How do you grip a protein surface where a few nonpolar side chains lie among charged ones that are content to stay in water? That was the problem at this site on a putative pre-16S rRNA nuclease from Candidatus Shapirobacteria.

The target's sequence was: MNLLGLDYGKVKIGLAFADGELAEPLKVIYRPDLLEQIAEVCRELKIEKLIMGISEGQSAVKTKEFAITLIDAVGLPIEYQDETLTSQEAVAKMKEVGKRVKDEDAISAALILQGYLDGQSNNITI

The starting design, a helical minibinder of 87 residues, was: SGFLDEDLEIIEEAYRNPEDAYPAFQSALSHAERLARRYGSRRGMELVERVKRLMREYERGDEAALREIYETLQELYRELREEERRQ

In silico complex, binder last:
């Protein structure tokens, strides 16, 4: 399944990609022109689901408001990933994977997406 | 609308960070050009073309052009906000 991870920010959004069990930093895109850029990435990479990082408070409100407009624009399912589930070990690993991408926001998106993928692997304990 | 006011704030915040300024201004211009065409704004399109000229100068190494791009984008977004109210 082709997944796109998003780290929603005030000026820019980090993007990450996965087609397996390992998330990779992809790039950063800049506001205000987000919907067209995300839609293009979704078409190019044949994305099937979006994973948005979410935290608490007003940031979560802004993220959810954007997600509503994004679902309408791309017609793809969106799931949220709690950003507080990221470990220091995962941060270190992702920096090794993201050596070719120097933007911390793309790395943050990859950490969000990796957290989602790791959580899916662990759900087999049922 | 409230979205154009928020866009002005985003442009201002991006200008404070040298790494973010020019890429954010490229995004802001792309968005503004679509709005100017949608509204049929003659003044908006004049400002779009001015930003494009300044971006060419910036890409040729005229670093001072970055401030002029910023100021012209602010004028462009204010013009578009006024034009939106006429719709």

Every structure and outcome here was computed, and none was checked by experiment. The starting design could not be placed reliably on the target. In each round, a script changed the best design so far, which I will call the incumbent.

## Round 1: Asp7Ala

The first change was Asp7Ala, in the binder's first helix. Without a reliable starting pose, Asp7 had no contacts to speak of.

The modelled interface improved greatly, and the variant became the incumbent. Ala7 rested against the target's Pro32. A proline ring offers a carboxylate nothing in exchange for its lost water, so a small nonpolar methyl group was probably a much easier neighbour.

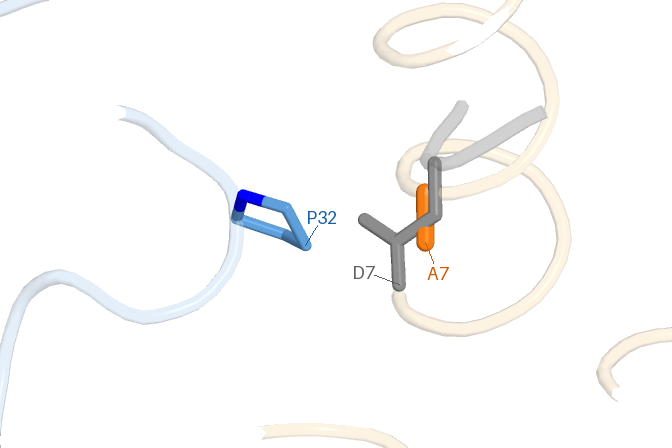
Asp7Ala beside target Pro32, with the old side chain in gray, the new one in orange and the target in blue. Only one of the repeated predictions is pictured each time, with dashes for its possible hydrogen bonds; the text follows the consensus of the predictions, so the two can differ.

## Round 2: Ala24Met and His31Met

Next came Ala24Met and His31Met, both in the second helix. Ala24 had only grazed the target's Val11, Tyr30, Arg31 and Pro32, while His31 lay against target Pro32 and Asp33.

The pair outperformed the incumbent in silico and was carried forward. Met24 packed against target Val11 and Tyr30, and Met31 kept the histidine's partners. Elsewhere, binder Glu6 lost a salt bridge to target Arg31, Glu13 its contact with Val11, and Asp20 a hydrogen bond to Tyr30. Added nonpolar packing may have outweighed those losses, though neither methionine could take the credit alone.

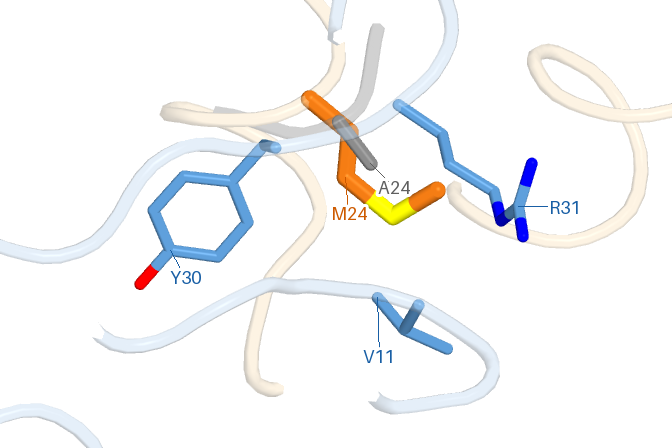
Ala24Met with target Val11, Tyr30 and Arg31.

## Round 3: Ala28Met

Ala28Met lengthened a second-helix residue that sat against target Pro32. The change was predicted to be severely damaging, and no dependable pose remained. The alanine probably occupied a space too tight for methionine.

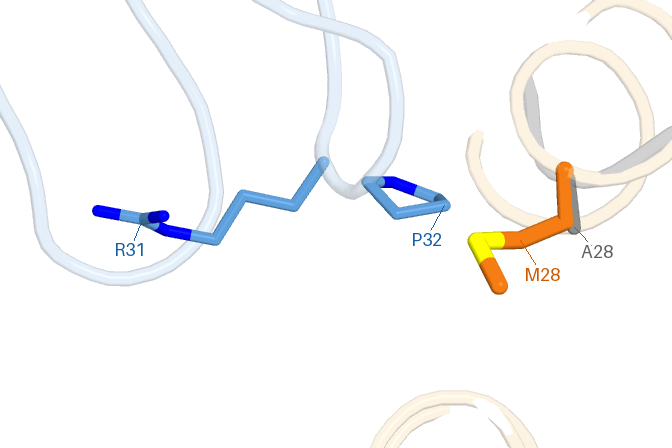
Ala28Met laid onto the incumbent's pose, near target Arg31 and Pro32.

## Round 4: Met31Glu

With Met31Glu, an acid replaced the binder methionine covering target Pro32 and Asp33. The modelled interface deteriorated sharply, and the binder could no longer be placed with confidence. A negative charge was presumably unwelcome both on a nonpolar ring and beside an aspartate.

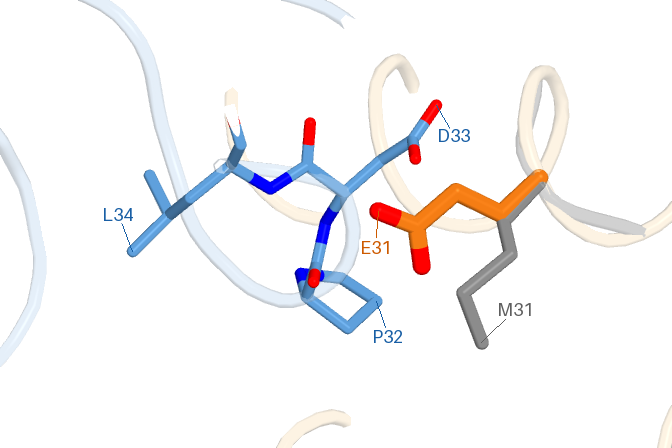
Met31Glu overlaid on the incumbent's pose, with target Pro32, Asp33 and Leu34.

## Round 5: Ile10Val and Met31Phe

This round combined Ile10Val with Met31Phe. From the first helix, Ile10 had touched target Arg31 and Pro32, while Met31 met Pro32 and Asp33.

The variant underperformed in silico by a wide margin, even though both new residues kept those partners. Binder Glu6 and Glu9 gained salt bridges to target Arg31, and Glu6 also reached Pro32. However, binder Ser27 lost its hydrogen bond to the backbone of target Asp33, Ala28 left Pro32, and Arg34 left Glu36. That suggested a less well seated second helix, for which either change could have been responsible.

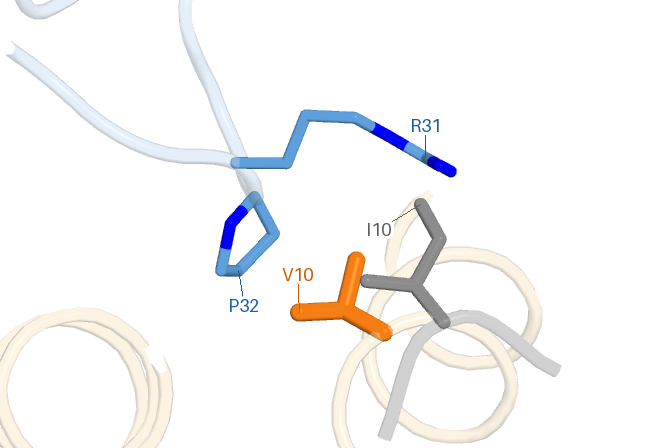
Ile10Val beside target Arg31 and Pro32.

## Round 6: Ala7Lys

Ala7Lys put a long, positive side chain where the binder's alanine met target Pro32. It was predicted to be highly damaging, leaving no clear binding pose. Both aspartate and lysine had now fared poorly here, so the position seemed to call for something small and uncharged.

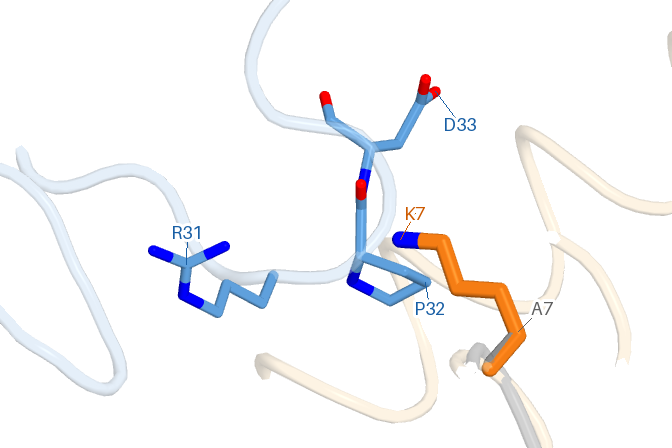
Ala7Lys laid onto the incumbent's pose, near target Arg31, Pro32 and Asp33.

## Round 7: Ala28Lys

Ala28Lys made the same substitution at the binder's other alanine on target Pro32. The modelled interface deteriorated greatly, and no convincing arrangement emerged. Since neutral methionine had also failed here, size was a likelier common cause than charge.

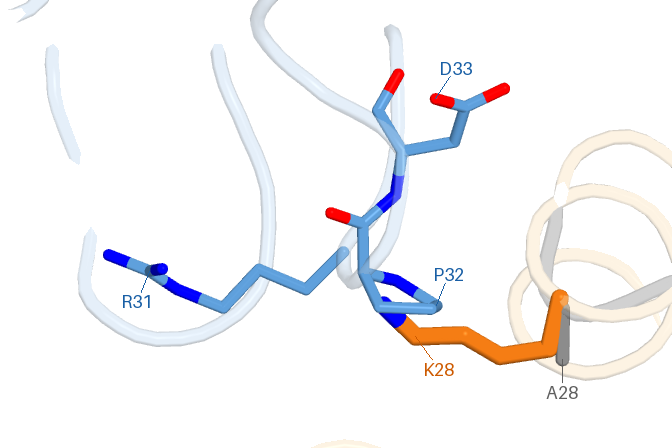
Ala28Lys superimposed on the incumbent's pose, with target Arg31, Pro32 and Asp33.

## Round 8: Ser27Ala

Ser27Ala removed a hydroxyl group from the second helix. Ser27 had packed against target Tyr30 and formed hydrogen bonds to the backbone of Tyr30, Arg31 and Asp33.

This variant badly underperformed in silico and had no trustworthy pose. Alanine's side chain cannot form hydrogen bonds, and those directional links probably helped align the helix with the target's loop.

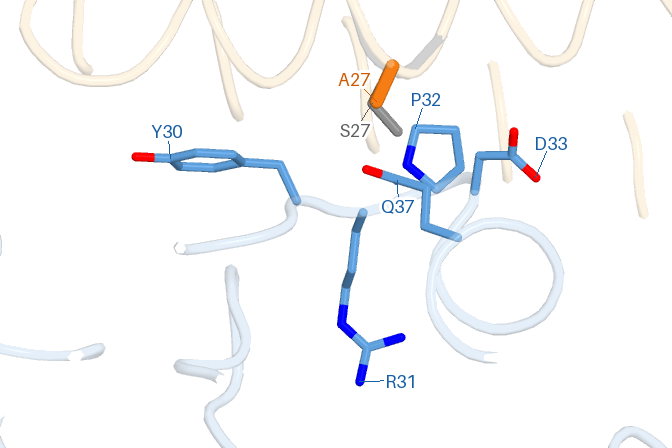
Ser27Ala laid onto the incumbent's pose, beside target Tyr30 through Asp33.

## Round 9: Arg34Tyr

Farther along that helix came Arg34Tyr. The arginine had formed a salt bridge with target Asp33 and leaned on Glu36. The change was predicted to be very damaging, and the binder's placement became uncertain. A neutral, rigid ring was presumably a poor substitute for a flexible cation on this acidic patch.

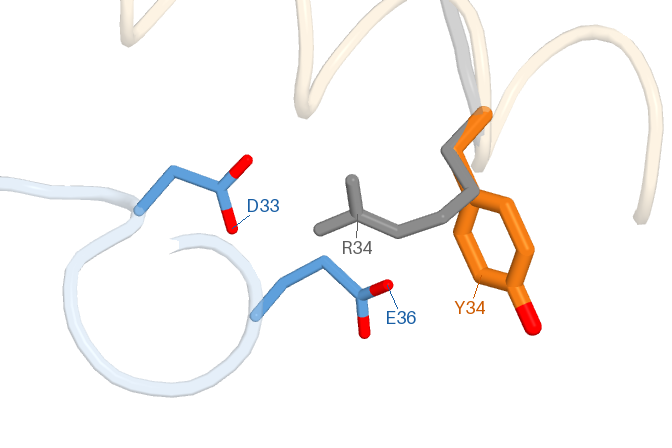
Arg34Tyr overlaid on the incumbent's pose, with target Asp33 and Glu36.

## Round 10: Tyr77Lys

Tyr77Lys lay in the binder's fourth helix, where the tyrosine only brushed target Pro32. The modelled interface deteriorated drastically, with no reliable pose left. So faint a contact did not explain the result; perhaps the ring supported the binder's own fold.

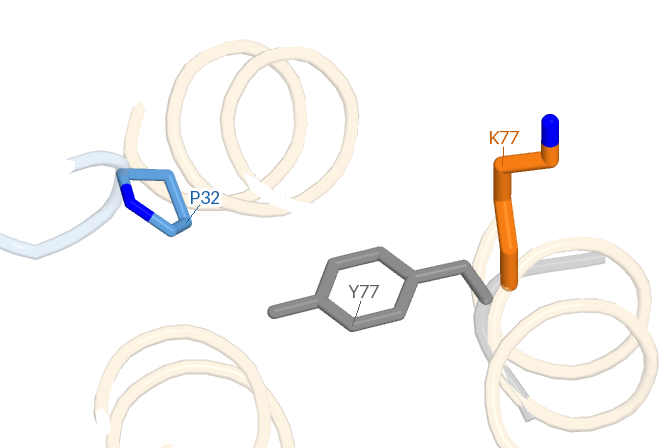
Tyr77Lys laid onto the incumbent's pose, with target Pro32.

## Round 11: Ser27Gly and Met31Thr

Ser27Gly and Met31Thr arrived together. The serine had bonded to the target's backbone, and the methionine had covered target Pro32 and Asp33. In silico the pair underperformed heavily, yielding no settled pose. Glycine lacks the hydroxyl and tends to loosen helices, while threonine has less nonpolar reach than methionine, so either could have contributed.

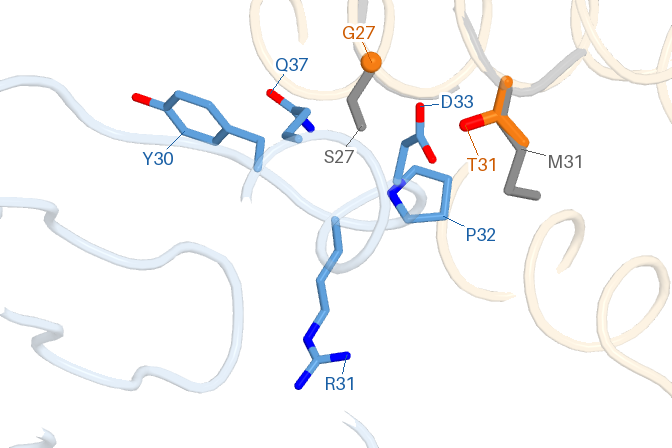
Ser27Gly and Met31Thr superimposed on the incumbent's pose, near target Tyr30 through Asp33.

## Round 12: Ile10Ser and Ala28Val

Ile10Ser and Ala28Val both altered binder residues on target Pro32, with Ile10 also touching Arg31. Together they were predicted to be severely damaging, and the complex could not be modelled convincingly. Serine may have given up nonpolar packing, or branched valine may have crowded the proline; the effects could not be separated.

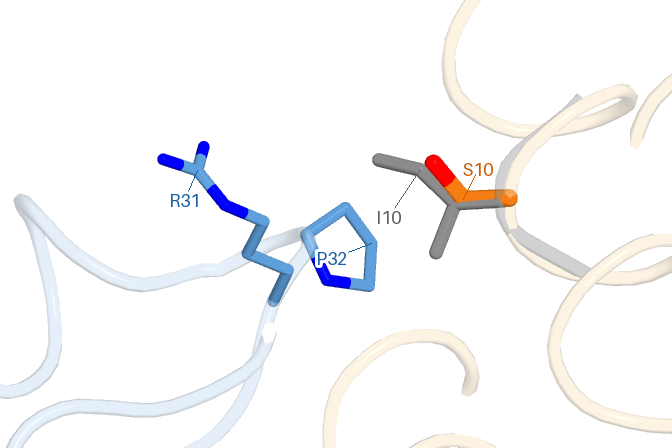
Ile10Ser laid onto the incumbent's pose, beside target Arg31 and Pro32.

## Round 13: Pro23Leu and Ala28Leu

Pro23Leu and Ala28Leu placed two leucines in the second helix. Pro23 had rested on target Tyr30, and Ala28 on Pro32. The modelled interface deteriorated steeply and lost its defined pose. Crowding at binder position 28 would fit the earlier rounds, but the part played by Pro23Leu remained unknown.

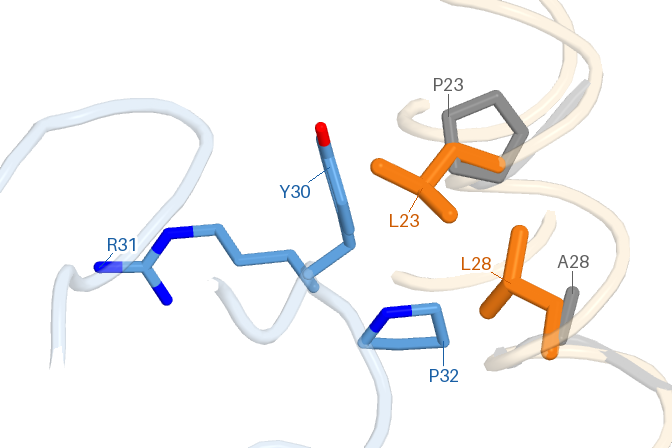
Pro23Leu and Ala28Leu overlaid on the incumbent's pose, with target Tyr30, Arg31 and Pro32.

## Round 14: Ser27Met

Ser27Met brought a longer, nonpolar side chain to where the binder's serine met target Tyr30 and the neighbouring backbone. It underperformed greatly in silico, with no credible pose. Alanine, glycine and methionine differ in size but all lack a hydroxyl, which again pointed to the hydrogen bonds.

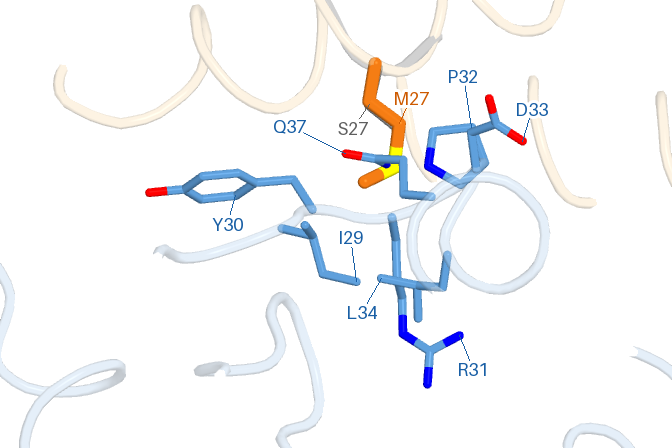
Ser27Met laid onto the incumbent's pose, near target Ile29 through Leu34 and Gln37.

## Round 15: Arg34Gln

Arg34Gln substituted a neutral amide for the binder arginine that engaged target Asp33 and Glu36. This was predicted to be strongly damaging, and the binder found no dependable position. Like tyrosine, glutamine can form hydrogen bonds but no salt bridge, so the positive charge probably mattered.

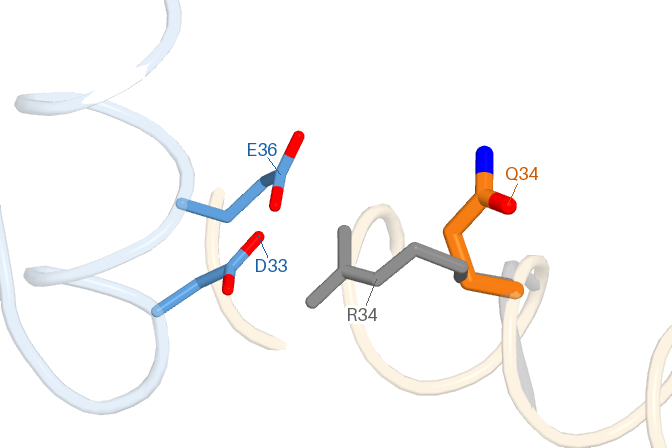
Arg34Gln superimposed on the incumbent's pose, beside target Asp33 and Glu36.

## Round 16: Ser30Arg

Ser30Arg changed a second-helix serine that had made only glancing contact with target Asp33.

The change was predicted to be advantageous, and the variant became the incumbent. Arg30 formed salt bridges with target Asp33 and Glu40 and lay along Gln37. Its length apparently carried a positive charge to acidic groups that serine could scarcely reach.

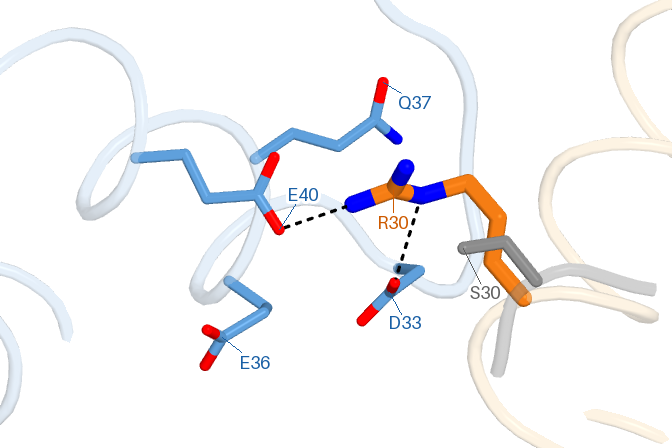
Ser30Arg with target Asp33, Glu36, Gln37 and Glu40.

## Round 17: Met24Tyr

Met24Tyr introduced an aromatic ring where the binder's methionine spanned target Val11 and Tyr30.

It underperformed the new incumbent in silico. Tyr24 kept Tyr30 but lost Val11. Binder Asp20 gave up its salt bridge to target Lys12 and its packing against Tyr30, while binder Arg30 traded packing on Gln37 for Asp33. A flexible methionine probably fitted this surface better than a stiff ring.

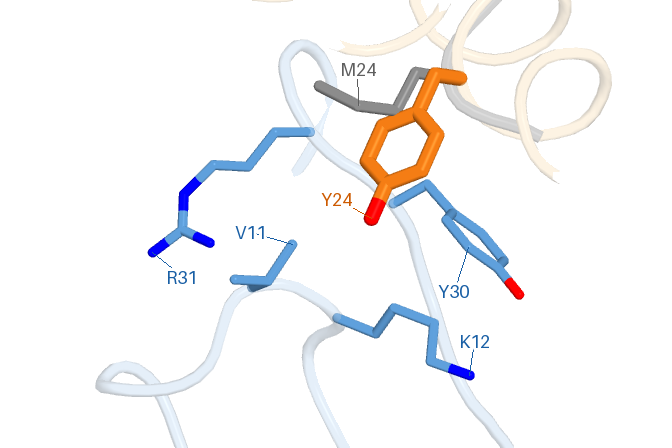
Met24Tyr with target Val11, Lys12, Tyr30 and Arg31.

## Round 18: Met24Ala and Met31Gln

Met24Ala and Met31Gln replaced both binder methionines, the first lying on target Val11 and Tyr30, the second on Pro32 and Asp33.

The modelled interface deteriorated sharply. Ala24 merely skimmed the target, and Gln31 retained only Pro32. Binder Arg30 lost target Gln37 and Glu40, and Arg34 lost Glu36. New contacts from binder Glu13 to target Val11, and from Asp20 to Lys12 and Tyr30, did not compensate. Reduced nonpolar packing was a plausible cause, though neither change was isolated.

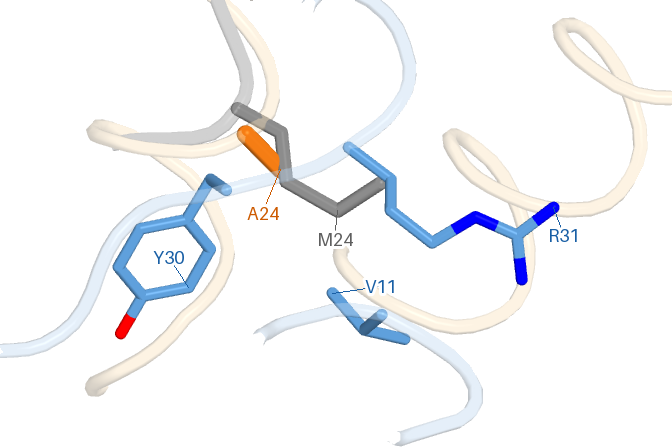
Met24Ala beside target Val11, Tyr30 and Arg31.

## What the predictions favored

The best design came from round 16 and carried Asp7Ala, Ala24Met, Ser30Arg and His31Met. It far outperformed the start in silico, with a confidently modelled interface.

Its sequence was: SGFLDEALEIIEEAYRNPEDAYPMFQSALRMAERLARRYGSRRGMELVERVKRLMREYERGDEAALREIYETLQELYRELREEERRQ

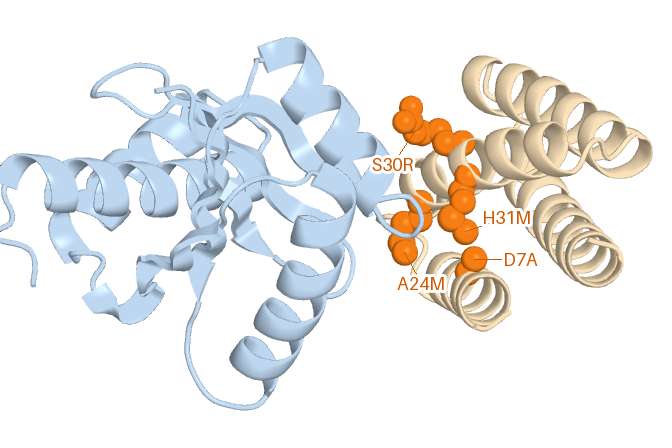
The final complex, with the target in pale blue, the binder in pale orange and the side chains that differ from the start as orange spheres.

So what did this target want? The predictions favored a close nonpolar fit around its Pro32, with small alanines at binder positions 7 and 28 and the longer Ile10 and Met31 alongside. They favored a serine at binder position 27, bonding to the target's backbone. On one flank, a flexible Met24 covered target Val11 and Tyr30, joined by binder Pro23 on the tyrosine and Asp20 paired with target Lys12. On the other, binder Arg30 and Arg34 met the target's acidic Asp33, Glu36 and Glu40.

On the binder, the predictions argued against charge at position 7, anything larger than alanine at 28, an acid at 31 and tyrosine at 24. They also disfavored losing the hydroxyl at 27 or the positive charge at 34, and putting lysine in place of Tyr77. Added charge helped where it could reach an opposite charge, while the surface against the proline was best kept nonpolar.